# Side-chain changes in a minibinder against an archaeal RNA polymerase

The binder covers a surface of archaeal DNA-directed RNA polymerase formed mostly by strands, including the N-terminal one, where hydrophobic side chains lie among charged ones. The 70-residue starting design meets it with helix 2, helix 3 and the loop between them.

Target sequence: MYSIVTREDTIRIPAEYIRAGRNLSEHIDELANDAFEGRFDSNENYTVLTYDHAPLGRGKIIHGDGAIFQRVTFKALLFTMENNEVIDGYASEISEYGAFVRIGPMEALLHKSQILEEPINVNLGIKRIEGSKTGKYIEEGTFIRSRVVSKAINQNDPRASKIGLNCKMDGLGSYEWLQEQD

Starting binder: DIEKYIEKIYKQKKNSEVQDELLELLYMLYKFSKDKIQISISDRDELKELLKKIIERYEKLIKKIEKKKQ

Computed backbone of the complex, before any changes:
Amino acid sequence: MYSIVTREDTIRIPAEYIRAGRNLSEHIDELANDAFEGRFDSNENYTVLTYDHAPLGRGKIIHGDGAIFQRVTFKALLFTMENNEVIDGYASEISEYGAFVRIGPMEALLHKSQILEEPINVNLGIKRIEGSKTGKYIEEGTFIRSRVVSKAINQNDPRASKIGLNCKMDGLGSYEWLQEQD
Amino acid sequence: DIEKYIEKIYKQKKNSEVQDELLELLYMLYKFSKDKIQISISDRDELKELLKKIIERYEKLIKKIEKKKQ
């Protein structure tokens, strides 16, 4: 689930930026993006990007550092994943274990046992996972509606977080399957 | 027309991995906003402003890459 929030936090402005007499406004954007993006907060919200940064009050020099510590307000685009949440994504890779599905900034595993209520065949030669009874299939680039069934967030390396998916229930599966049920 | 611009640039994928990530984000937000899924951003103006900010950031990145190749 994507959402927008307003945040307030502190950035470090290196002394080099101050002495050069540069336009601090553009450097505030870059410094804030580098400081805040690509991280989980304490509530497991992933910060996808930040924008509309504005200085809040005067910057402060901490003795011994030489840098300015500047409080800023900004907007953040967040991405959240809850257990049992329905999330849409696309198959980025087909493997012998199932499909890797890109969900927002994350990659999740749709295990082959979690795709259809029928025997399935994984064909790596054509990069396809197919149900033996219905002929329903998933291939690279397929858009898939699925449910989050497990998540293990990695605070130190957010892209290494492990997310498990399932699409066996009614209303889940590839967009092609869902359109055919109209 | 933001929608046509997003579709055009998504088809014209570039060589940078960073470009691909911003372009993927832009396309997914656009696609999912049309279907009103995975987005808890109910204010149309707030979403439109976000898409414009992503486009601006993408265009700045492309401009930097083009200068570096020259």
């Amino acid at each position: 689930m994507y959402s927008i929030v307003t945040r307030e936090d502190t950035i470090r402005i290196p002394a080099e930026y101050i002495r050069a007499g540069r336009n601090l406004s553009e450097h505030i954007d870059e410094l804030a993006n580098d400081a805040f993006e690509g991280r989980f907060d304490s509530n497991e919200n992933y910060t996808v990007l930040t924008y509309d940064h504005a200085p809040l009050g005067r910057g402060k020099i901490i003795h011994g550092d030489g840098a300015i510590f500047q409080r800023v307000t900004f907007k953040a685009l967040l991405f959240t994943m809850e257990n049992n949440e329905v999330i849409d994504g696309y198959a980025s890779e087909i493997s012998e274990y199932g499909a890797f599905v890109r969900i927002g900034p994350m990659e999740a595993l749709l295990h082959k046992s979690q795709i259809l209520e029928e025997p399935i065949n994984v064909n790596l030669g054509i990069k396809r996972i197919e149900g033996s009874k219905t002929g329903k299939y998933i291939e690279e680039g397929t858009f898939i509606r699925s449910r989050v069934v497990s998540k293990a967030i990695n605070q130190n390396d957010p892209r290494a977080s492990k997310i498990g998916l399932n699409c066996k229930m009614d209303g889940l599966g590839s967009y092609e399957w869902l359109q055919e049920q109209d | 027309d933001i929608e046509k611009y997003i579709e055009k640039i998504y088809k014209q994928k570039k060589n940078s991995e960073v470009q691909d990530e911003l372009l993927e984000l832009l396309y997914m937000l656009y696609k999912f906003s049309k279907d009103k899924i995975q987005i808890s951003i109910s204010d149309r103006d707030e979403l439109k402003e976000l898409l414009k900010k992503i486009i601006e950031r993408y265009e700045k990145l492309i401009k930097k890459i083009e200068k570096k190749k020259q």

All structures and outcomes here come from computational prediction, not from experiment. Each round changes the baseline, meaning the best design so far, and is compared with it. Target residues are marked as such; all others are the binder's.

Round 1. With Q38N/E46L, the binder is expected to bind far less tightly. In the loop, Q38 hydrogen-bonds to the backbone of target Y2 and D88, whereas N38 makes no lasting contact. On helix 3, L46 loses the salt bridge to target K75. The binder also shifts, and this round cannot separate the two changes.

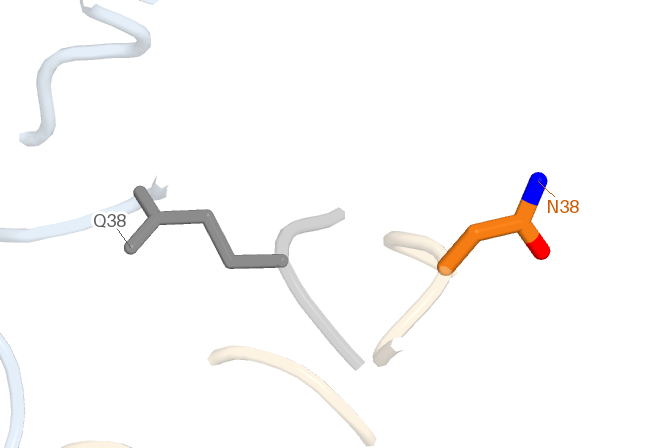
Q38N, with the old binder laid onto the new pose: old side chains are gray, new ones orange and target residues blue, though none is near enough to appear here. Dashes in these pictures mark polar contacts in a single prediction; the discussion ignores those that don't recur across predictions.

Round 2. The I39Y variant, set against the baseline, is predicted to be a weaker binder. Either loop residue rests against target Y2, but M28 loses contact with target F143. The larger ring may alter how the binder sits.

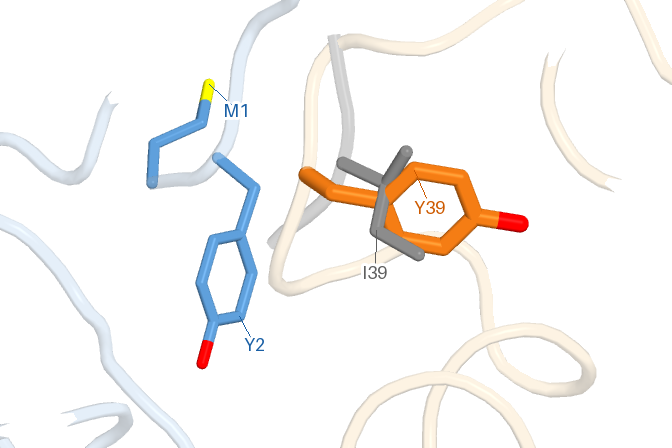
I39Y beside target M1 and Y2.

Round 3. Taken on its own, E21K appears to disfavor binding in the prediction. On helix 2, E21 forms a salt bridge with target R159. Lysine puts a positive charge beside that arginine, probably turning attraction into repulsion.

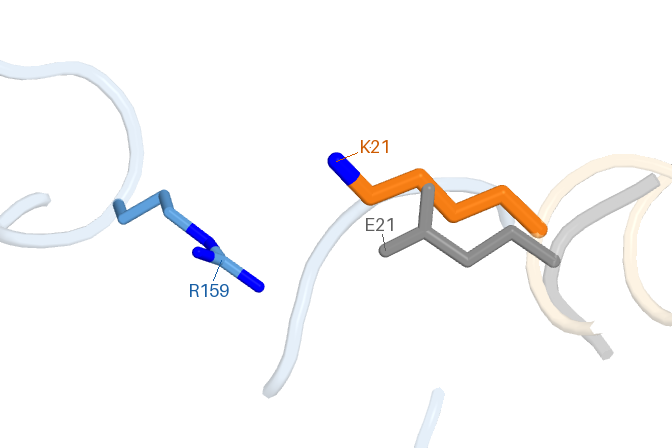
E21K beside target R159.

Round 4. According to the prediction, K31R/I39F binds the target worse than the baseline. R31 on helix 2 still meets target F143, and F39 still meets target Y2, which L25 no longer touches. An aromatic residue at 39 is again suspect, though K31R may contribute.

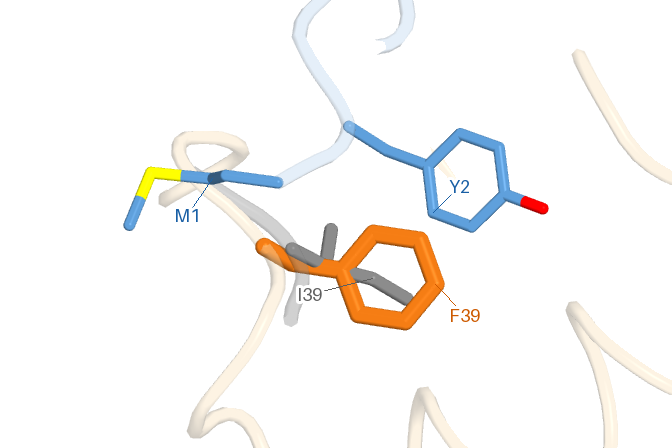
I39F with target M1 and Y2.

Round 5. With E46L, the binder is expected to bind far less tightly. E46 lies against target I4 and pairs with target K75, a charge that leucine cannot complement. The variant cannot be placed reliably, so the missing salt bridge is only a likely cause. This change could suffice to explain round 1.

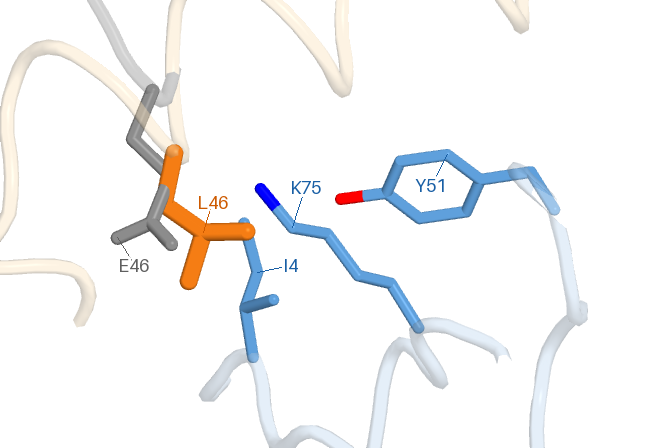
E46L, laid onto the earlier design's pose, with target I4, Y51 and K75.

Round 6. Set against the baseline, E21Q/Q38H is modelled as a much weaker binder. Neutral Q21 gives up the salt bridge and only grazes target R102 and R159. H38 keeps the backbone pairing with target Y2, but its hydrogen bond to target D88 no longer goes to the backbone. Either change may be responsible.

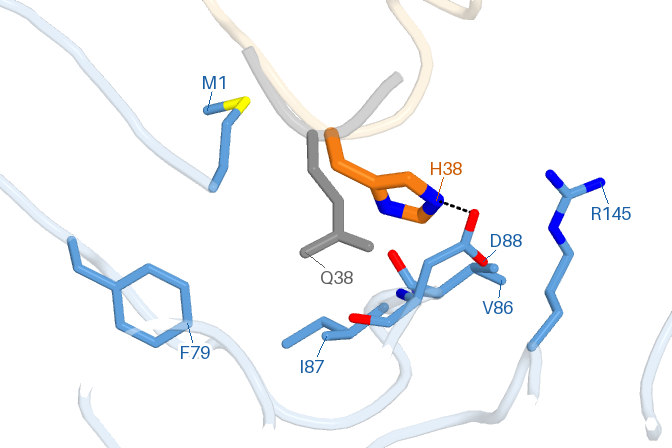
Q38H with target residues including V86, I87 and D88.

Round 7. Taken together, Q38R/E49Q appears to disfavor binding in the model. R38 gains a salt bridge to target D88, but loses the hydrogen bonds to the target backbone and approaches positively charged target R145. Position 49 on helix 3 has no stable contact in either form, making Q38R the likelier, though unproven, cause.

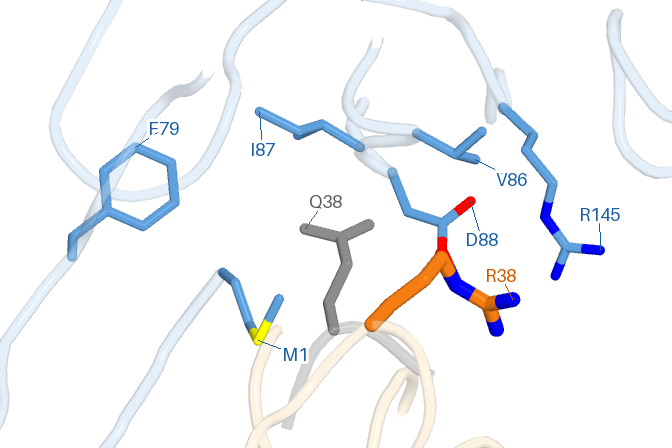
Q38R with target residues including D88 and R145.

Round 8. According to the prediction, L25W/I41V binds far worse than the baseline. On helix 2, W25 keeps leucine's contacts with target Y2, V48 and L77 and extends to target G104 and P105. In the loop, V41 keeps target I4 but loses target S3. Crowding at 25 or thinner packing at 41 may outweigh the added contact.

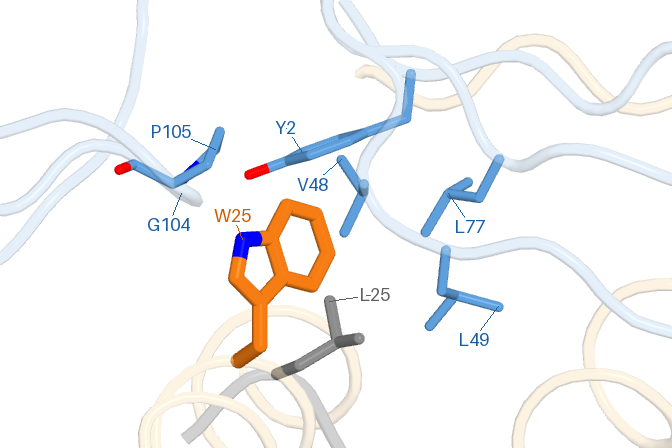
L25W among target Y2, V48, L49, L77, G104 and P105.

Round 9. With F32M, the binder is expected to bind less tightly. This helix 2 side chain moves from target D88 to target Y2. Q38 loses its hydrogen bond to the backbone of target D88 and M28 leaves target Y90, so the cost may lie in disturbing neighbors.

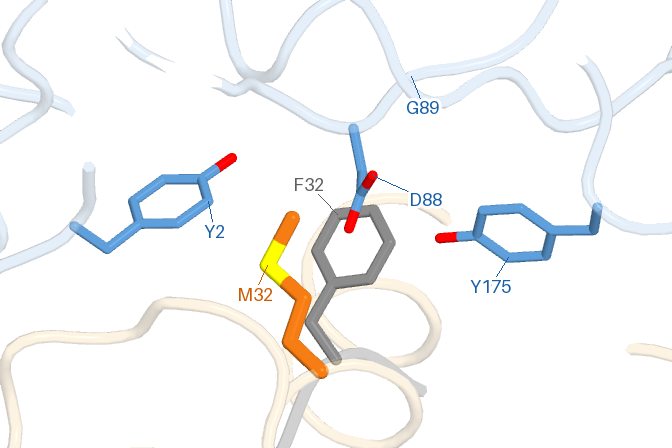
F32M with target Y2, D88, G89 and Y175.

Round 10. The S40Q variant is computed to be a weaker binder than the baseline. Glutamine preserves this loop position's contact with target M1 and its backbone pairing with target Y2. It loses serine's additional hydrogen bond to that backbone, which a short hydroxyl side chain is probably better placed to make.

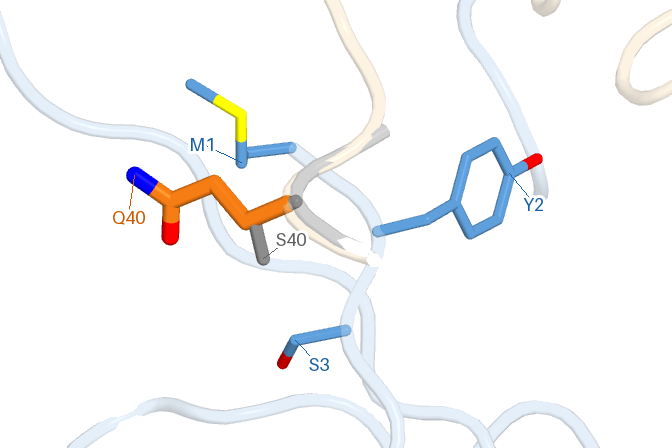
S40Q alongside target M1, Y2 and S3.

Round 11. On its own, Q38V is predicted to disfavor binding. Backbone pairing with target Y2 survives, but the contact with target I87 and the hydrogen bond to the backbone of target D88 disappear. Valine's lack of a side-chain amide plausibly explains the result.

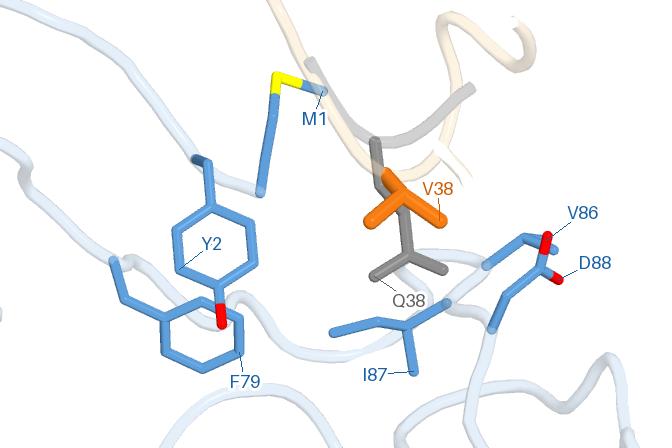
Q38V with target residues including Y2, I87 and D88.

Round 12. According to the prediction, L25N binds the target better than the baseline. Leucine sits against target Y2, V48 and L77; asparagine touches target V48 and P105 and hydrogen-bonds to target R102. E21 and E24 also engage that arginine, and Y10 on helix 1 hydrogen-bonds to target Y90. A small polar residue seems to help organize this patch. L25N is carried forward.

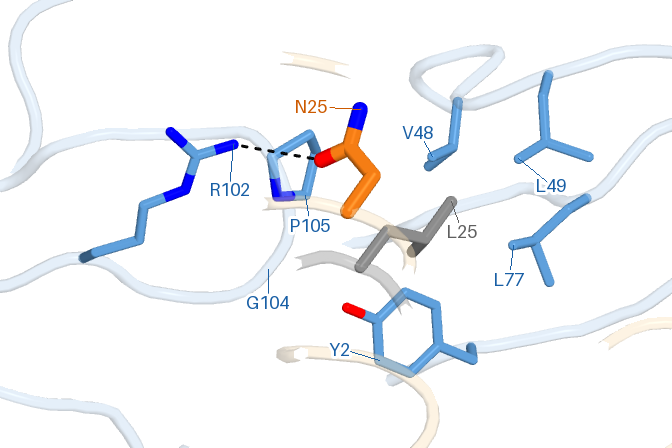
L25N with target residues including V48, R102 and P105.

Round 13. With L29F/L50V, the binder is expected to bind far less tightly than the new baseline. On helix 2, F29 retains contact with target Y2 and L77 and adds a backbone hydrogen bond to the former. On helix 3, V50 keeps target I4 and Y51 but no longer reaches target L77. Extra bulk at 29, a gap at 50 or both may spoil the fit.

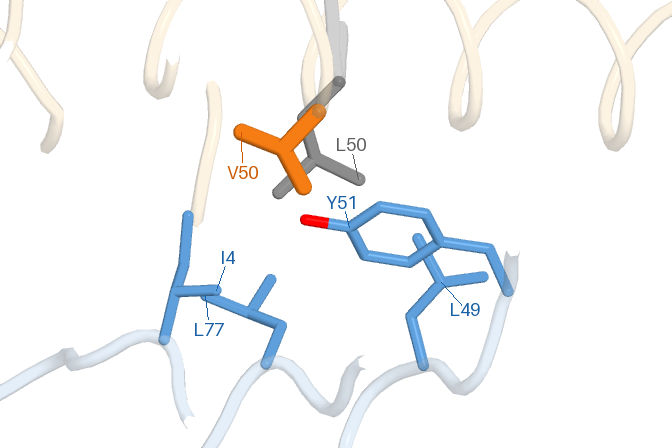
L50V among target I4, L49, Y51 and L77.

Round 14. The E46R/K53M variant, set against the baseline, is predicted to be a far weaker binder. Both positions still touch the target, but R46 forfeits the salt bridge to target K75 and M53 the one to target D52. N25 also loses its hydrogen bond to target R102. This fits a need for acid at 46, though K53M's share is unknown.

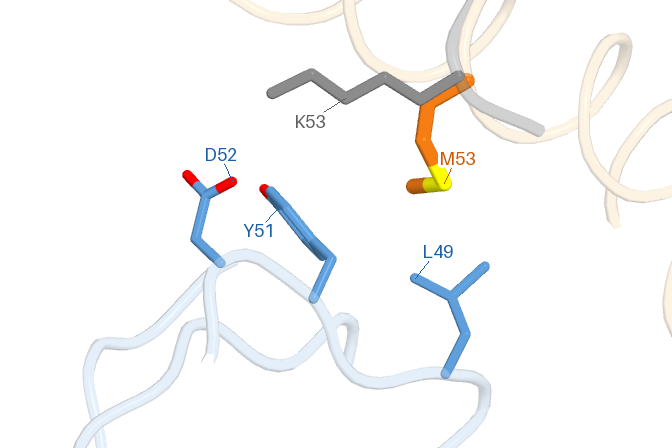
K53M beside target L49, Y51 and D52.

Round 15. As a pair, F32A/Q38N appears to favor binding in the prediction. A32 touches target Y2 instead of target D88 and G89, while I37 regains contact with target D88. Unlike in round 1, N38 keeps the hydrogen bonds to the backbone of target Y2, V86 and D88. Smaller side chains may let the loop settle, but neither change can be credited alone. Both join the baseline.

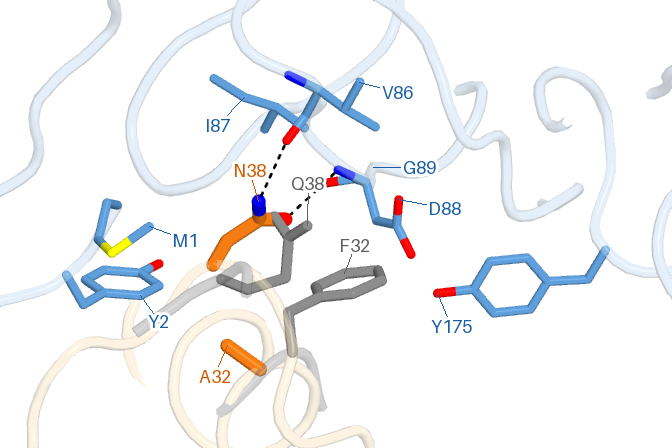
F32A/Q38N with target residues including Y2, V86, I87, D88 and G89.

Round 16. According to the prediction, I37R/K48E binds about as well as the baseline. In the loop, I37 rests on target D88; arginine adds a salt bridge there but also lies against target R145, so attraction and repulsion may cancel. Position 48 on helix 3 has no persistent contact either way. Neither change is kept.

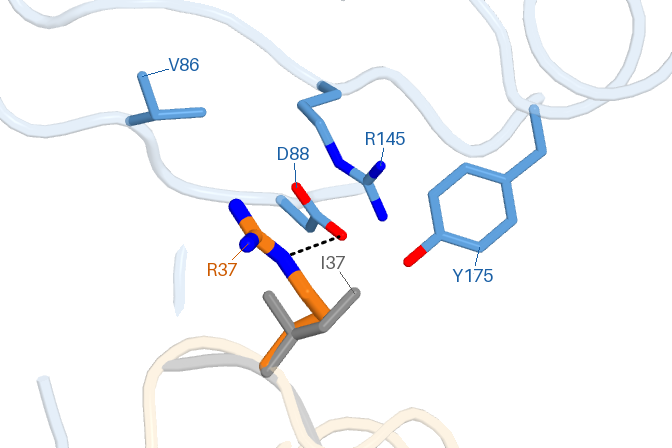
I37R, from the paired change, with target V86, D88, R145 and Y175.

Round 17. With I37R alone, the binder is expected to bind about as tightly as the baseline. R37 again meets both target D88 and target R145, which suggests that K48E masks no benefit in round 16. The baseline keeps I37.

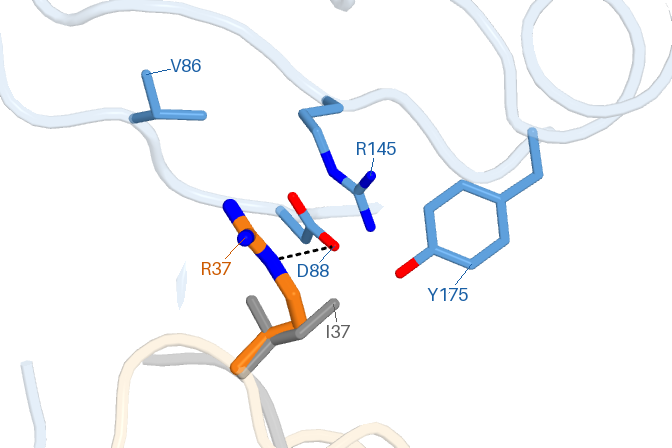
I37R with target V86, D88, R145 and Y175.

Round 18. Set against the baseline, Y27V is modelled as a weaker binder. On helix 2, Y27 lies against target F143, and valine is probably too short to replace that aromatic contact. Y10 also loses its hydrogen bond to target Y90. Y27 stays.

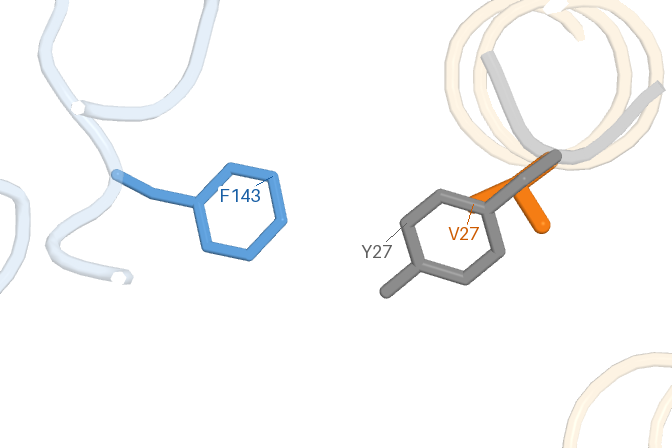
Y27V beside target F143.

The best design overall carries L25N/F32A/Q38N. It is predicted to bind far better than the starting design, and its interface is modelled with confidence.

Final binder: DIEKYIEKIYKQKKNSEVQDELLENLYMLYKASKDKINISISDRDELKELLKKIIERYEKLIKKIEKKKQ

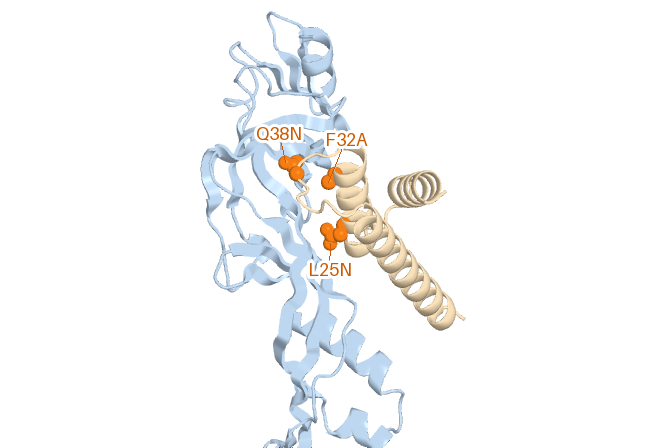
The final complex, with the target pale blue, the binder pale orange and the side chains that differ from the start as orange spheres.

On helix 2, the predictions favor a polar group around target R102, with an acid at 21, E24 alongside and a small amide at 25. They also favor an aromatic residue at 27 to reach target F143. M28 covers target Y90, and L29 covers target Y2 and L77. Alanine suits position 32, at least together with N38.

In the loop, they favor backbone pairing with target Y2, supported by side chains that hydrogen-bond to the target backbone: an amide at 38 and serine at 40. On helix 3, the clearest preference is glutamate at 46, facing target K75. L50 supplies hydrophobic packing, while K53 and R57 pair with target D52 and E37, though none of these is tested alone.

The predictions argue against removing the acid at 46, and against lysine at 21, valine at 27 or 38, methionine at 32, aromatic rings at 39 and glutamine at 40. An arginine aimed at target D88 brings no predicted gain, probably because target R145 lies so close.